# Editing a minibinder against aspartokinase

The target was aspartokinase from Actinomycetota, possibly a single domain of it.

Target sequence: MGSRDISLRGDGAEPALDRELHKLFVSELIAPSKPFWIVSAWLSDVDLVDNRGGELLEIAPALPVRSLRLIELLDHQVSVGAEVNVVVRDVSHNRPVLRRLEDIRGRSTSGVLRLATKEDLHEKILLSSRLMVSGSMNLTHNGRIKNTEHVTFTDDTDRIERERLSLEQLYGGSLS

Starting binder: MSEEDRREFILFLKFLRELEEAGSKEEVSEALREYLRSANLSNPEIVRENLERMSESPIPRVRRIVRKYFRILLEELAR

Every gain, loss and tie described here was estimated by computation rather than measured, as was every structure.

## Trial 1: p.Ile59Thr

The binder's Ile59, in a loop, rested against the target's Ile30 and Ile59. With threonine there, the design underperformed the starting binder in silico by a wide margin and was dropped. No reliable pose emerged, but a smaller, polar side chain probably suited these hydrophobic neighbours poorly.

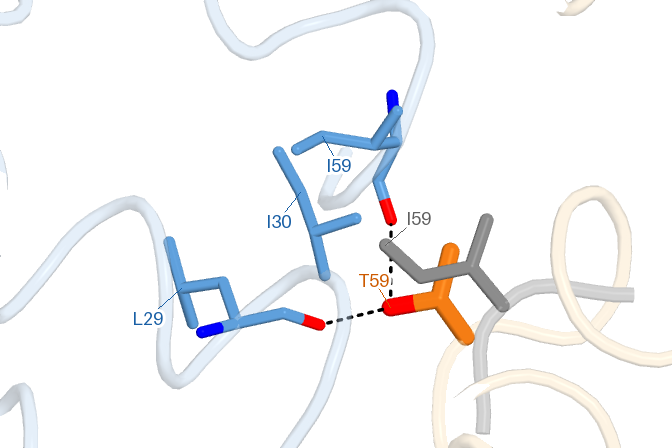
The p.Ile59Thr edit, with the old side chain in gray, the new one in orange, and target Leu29, Ile30 and Ile59 in blue. Each close-up shows one of several predicted models, with close polar atoms joined by dashes; the text goes by what most predictions agree on, which may be fewer bonds.

## Trial 2: p.Phe9Lys

Lysine replaced Phe9 of binder helix 1, whose ring lay against target Val26, Ile30, Glu55, Leu56 and Ile59. This variant greatly underperformed the current lead, still the starting binder, and could not be placed on the target with confidence. Putting a charge into a mostly hydrophobic patch was the likely cost.

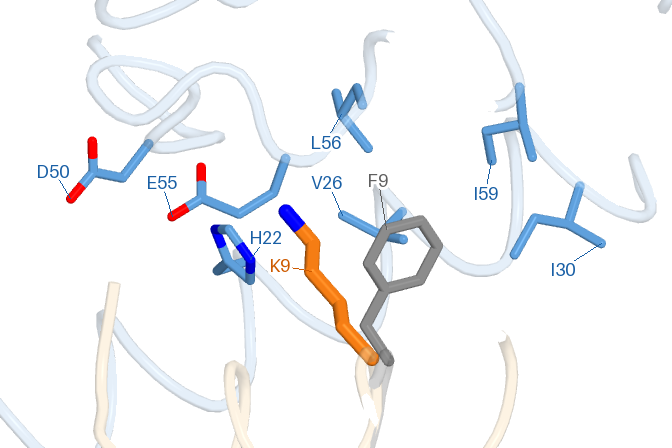
The p.Phe9Lys variant laid onto the earlier pose, near target Val26, Ile30, Glu55, Leu56 and Ile59.

## Trial 3: p.Arg53Glu

Arg53 in binder helix 3 hydrogen-bonded to target Ser129 but sat near the like charge of target Arg130. Switching it to glutamate left the design level with the current lead, so the edit was not kept. Glu53 retained the hydrogen bond and formed a salt bridge with Arg130, and the contacts did not explain why this brought no gain.

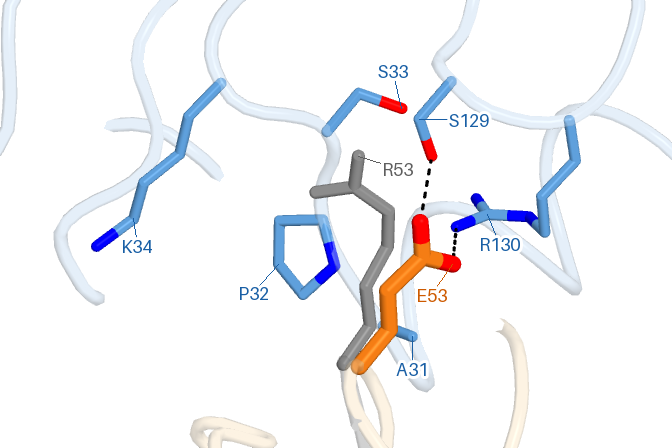
The p.Arg53Glu edit beside target Ala31, Lys34, Ser129 and Arg130.

## Trial 4: p.Glu8Arg

This edit reversed the charge of Glu8 in binder helix 1, which formed a salt bridge with target Lys23. In silico, the variant underperformed badly and was discarded. Its placement was uncertain, though turning an attraction to Lys23 into a repulsion plausibly explained the loss.

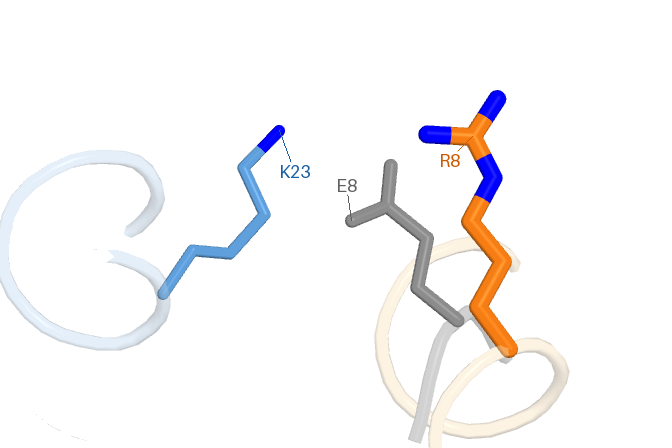
The p.Glu8Arg edit with target Lys23.

## Trial 5: p.Arg61Glu

Arg61 in binder helix 4, the salt-bridge partner of target Glu58, became glutamate. The current lead far outperformed the result and stayed in place. There was no dependable pose to inspect, but two neighbouring carboxylates would be expected to repel each other.

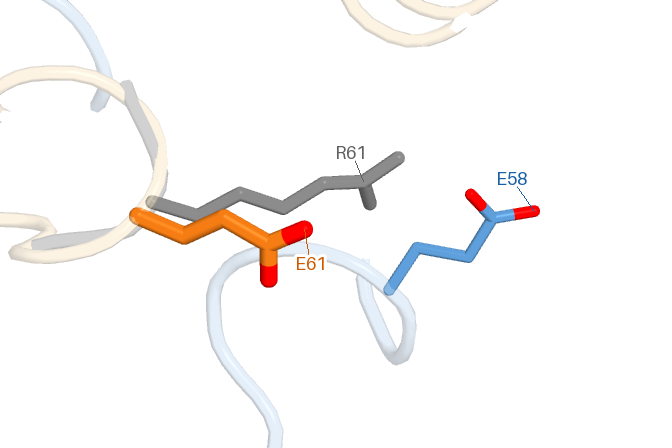
The p.Arg61Glu variant laid onto the earlier pose, beside target Glu58.

## Trial 6: p.Asn50Asp

The binder's Asn50, in helix 3, touched target Arg130 and was changed to aspartate. The variant outperformed the starting binder in silico and became the current lead. The new aspartate formed a salt bridge with Arg130, while binder Arg53 lost its hydrogen bond to target Ser129. Adding a complementary charge with almost no change in shape probably outweighed that loss.

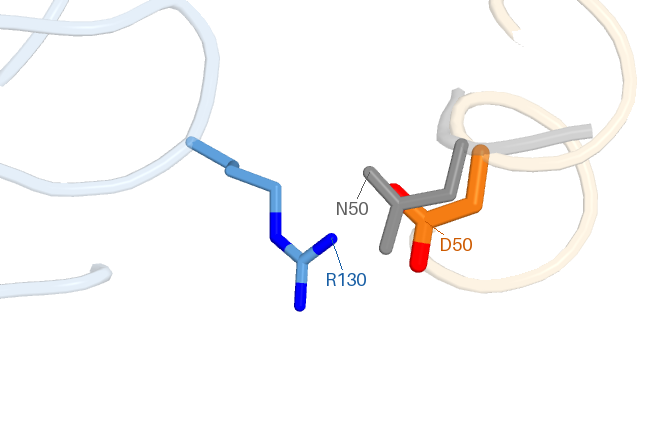
The p.Asn50Asp edit next to target Arg130.

## Trial 7: p.Arg61Glu

Glutamate was tried again at binder position 61, now alongside p.Asn50Asp. Here Arg61 held target Glu58 through both a salt bridge and a hydrogen bond to its backbone. The edit underperformed heavily and was rejected. Glu61 found no lasting partner, and binder Leu13 and Met54 lost their packing against target Glu58 and Ile30, respectively. Repulsion from Glu58 may have loosened the surrounding interface.

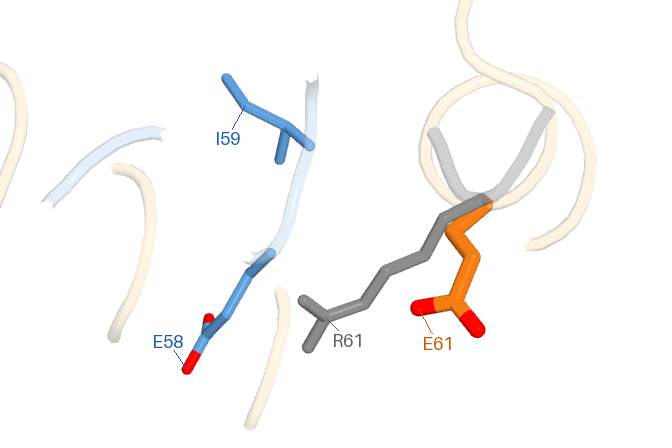
The p.Arg61Glu edit with target Glu58 and Ile59.

## Trial 8: p.Phe9Leu

Leucine took the place of binder Phe9, which still contacted target Val26, Ile30, Glu55, Leu56 and Ile59. The two designs performed about equally, and phenylalanine stayed. Leu9 reached only Val26, Glu55 and Leu56, but binder Leu13 picked up target Glu55 and Ile59. Unlike lysine, leucine preserved the site's hydrophobic character, and its neighbour may have compensated for its smaller size.

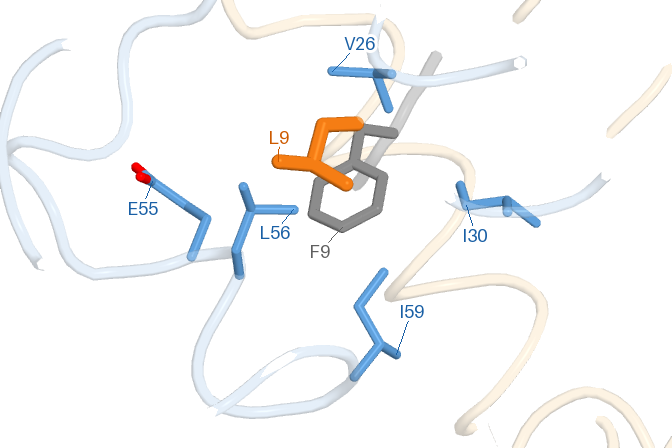
The p.Phe9Leu edit among target Val26, Ile30, Glu55, Leu56 and Ile59.

## Trial 9: p.Glu4Arg

Glu4 in binder helix 1 had no persistent contact with the target. An arginine there underperformed the current lead in silico and was set aside. Arg4 found no stable partner either, and binder Met1 lost its backbone hydrogen bond to target Asp50. Repulsion from nearby target Arg19 was possible, but the contacts gave no clear explanation.

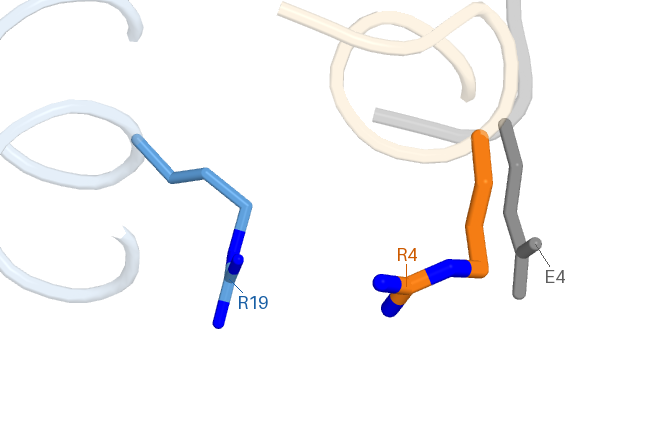
The p.Glu4Arg edit and target Arg19.

## Trial 10: p.Pro58Leu

Pro58, in a binder loop, leaned on target Pro32 and Val80. Replacing it with leucine gave a design that outperformed the current lead and succeeded it. Leu58 kept those contacts, added target Leu29, Gln77, Gly81 and Ala82, and made a backbone-to-backbone hydrogen bond with Leu29. Proline lacks an amide hydrogen, so leucine probably helped by offering a backbone donor as well as a longer hydrophobic reach. Elsewhere, binder Asp5 gained a salt bridge with target Lys23, and binder Glu8 stopped packing against that lysine.

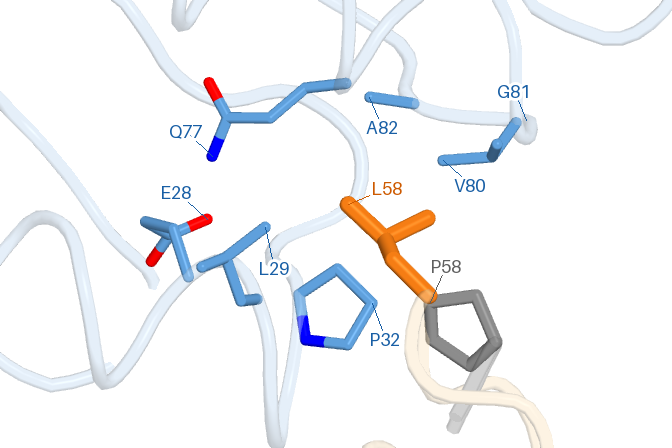
The p.Pro58Leu edit amid target Leu29, Pro32, Gln77, Val80, Gly81 and Ala82.

## Trial 11: p.Phe9Trp

Binder Phe9, which by now touched only target Leu56 and Ile59, was changed to tryptophan. In silico this outperformed the current lead, and the edit was carried forward. Trp9 covered target Val26 and Ile30 as well, and hydrogen-bonded to the backbone of target Glu55. The larger ring likely filled the hydrophobic patch more fully, while its nitrogen offered a donor that phenylalanine lacks.

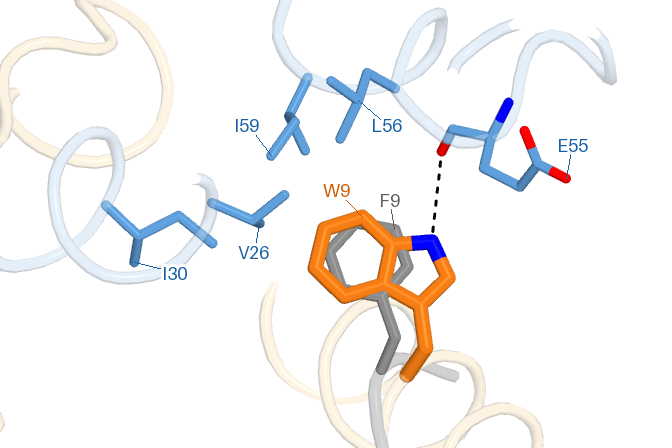
The p.Phe9Trp edit against target Val26, Ile30, Glu55, Leu56 and Ile59.

## Trial 12: p.Met1Ala

The binder's N-terminal Met1, lying against target Glu55, was shortened to alanine. Performance was essentially unchanged, and the current lead stood. Ala1 only grazed target Arg19, which suggested that the methionine side chain had contributed little.

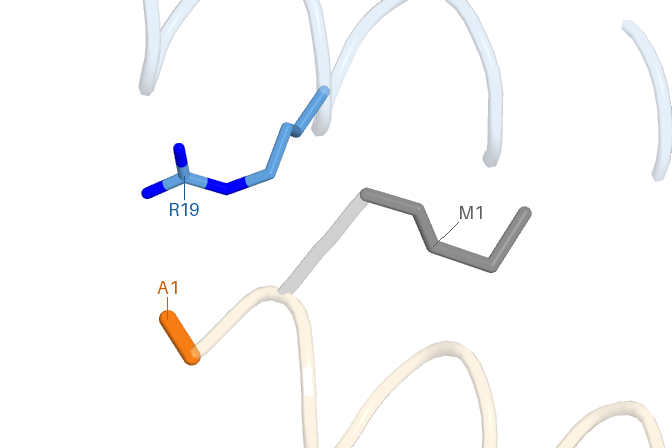
The p.Met1Ala edit near target Arg19, with the old binder laid onto the new pose.

## Trial 13: p.Leu58Arg

Arginine replaced binder Leu58, which nestled among target Leu29, Pro32, Gln77, Val80, Gly81 and Ala82. The variant severely underperformed in silico and was abandoned. It yielded no trustworthy pose. Arginine has the same backbone donor as leucine, so the likely problem was a long, charged side chain in a largely nonpolar site.

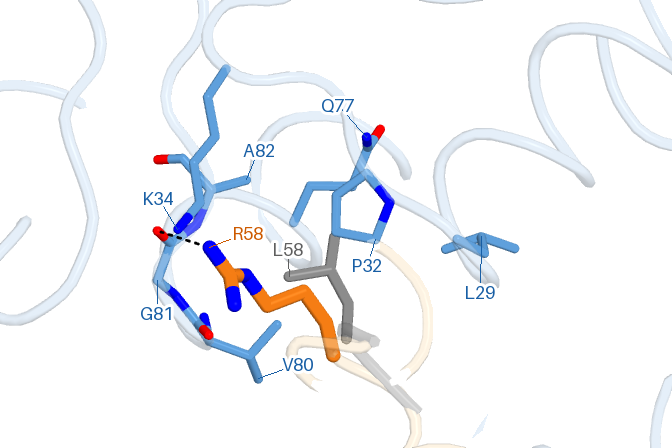
The p.Leu58Arg edit with target Leu29, Pro32, Lys34, Gln77 and Val80.

## Trial 14: p.Arg53Ala

Binder Arg53 lay against target Ala31, Ser129 and the similarly charged Arg130. Trimming it to alanine produced a near tie with the current lead, so arginine remained. Ala53 touched only Ala31. Since glutamate had also made little difference, this position seemed to carry little of the interface.

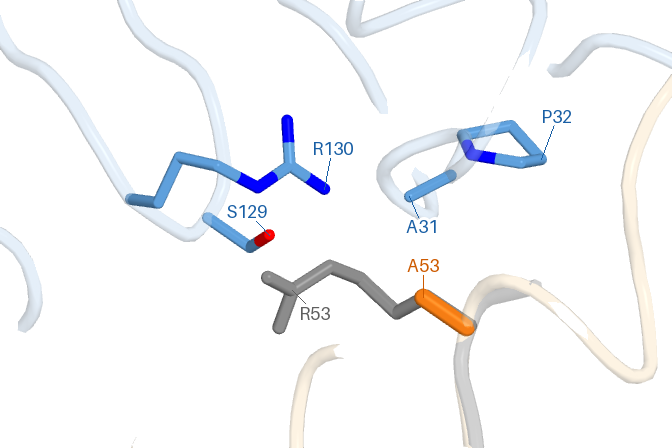
The p.Arg53Ala edit beside target Ala31, Pro32, Ser129 and Arg130.

## Trial 15: p.Leu13Met

Leu13 in binder helix 1, in contact with target Glu58, became methionine. The variant performed on a par with the current lead and was not adopted. Met13 also reached target Ile59, as did binder Leu16 and Val62, but binder Trp9 lost its hydrogen bond to target Glu55. These changes may have cancelled out.

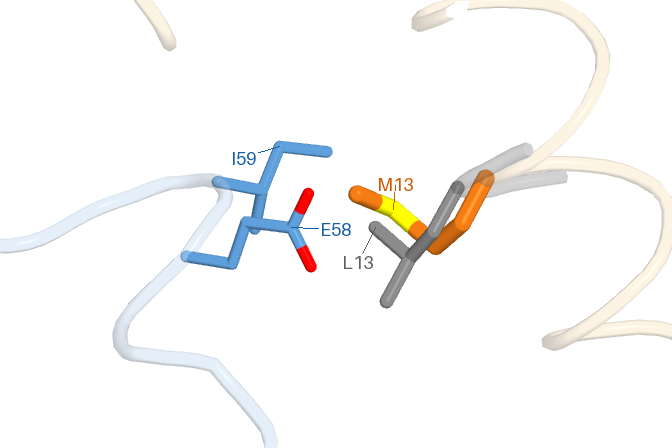
The p.Leu13Met edit next to target Glu58 and Ile59.

## Trial 16: p.Asn40Asp

Aspartate replaced Asn40, a binder loop residue with no regular partner on the target. The design neither outperformed nor underperformed the current lead appreciably, and the edit was left out. Asp40 made no lasting contact either, so its charge probably had little to act on.

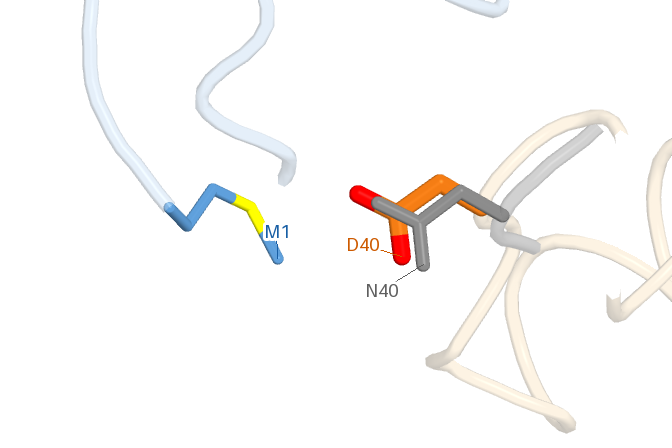
The p.Asn40Asp edit and the target's Met1.

## The final design

The best design combined p.Asn50Asp, p.Pro58Leu and p.Phe9Trp. It far outperformed the starting binder in silico, and its interface was predicted with confidence.

Final binder: MSEEDRREWILFLKFLRELEEAGSKEEVSEALREYLRSANLSNPEIVREDLERMSESLIPRVRRIVRKYFRILLEELAR

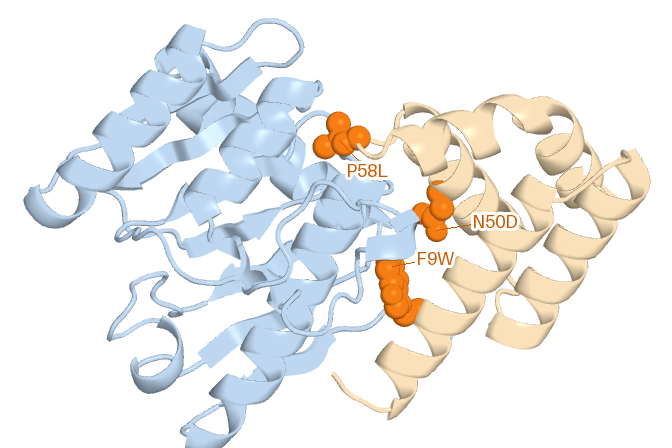
The final complex, with the target in pale blue, the binder in pale orange, and the side chains changed from the start as orange spheres.

## What this target wants from a binder

The predictions favored hydrophobic anchors at binder positions 9, 58 and 59. Tryptophan did best at 9, spanning target Val26, Ile30, Leu56 and Ile59. Leucine suited 58, where it packed near target Pro32 and Val80 and bonded to the backbone of target Leu29. Isoleucine at 59 covered target Leu29, Ile30 and Ile59.

Around these anchors, the predictions favored complementary charges: binder Asp50 facing target Arg130, binder Arg61 facing target Glu58, and acidic residues early in helix 1, near target Lys23. Binder positions 1, 13, 40 and 53 tolerated the edits tried, and an extra contact did not always bring a gain.

The computed outcomes argued against a positive charge at binder positions 4, 8, 9 or 58, a negative charge at 61, and a small polar side chain such as threonine at 59.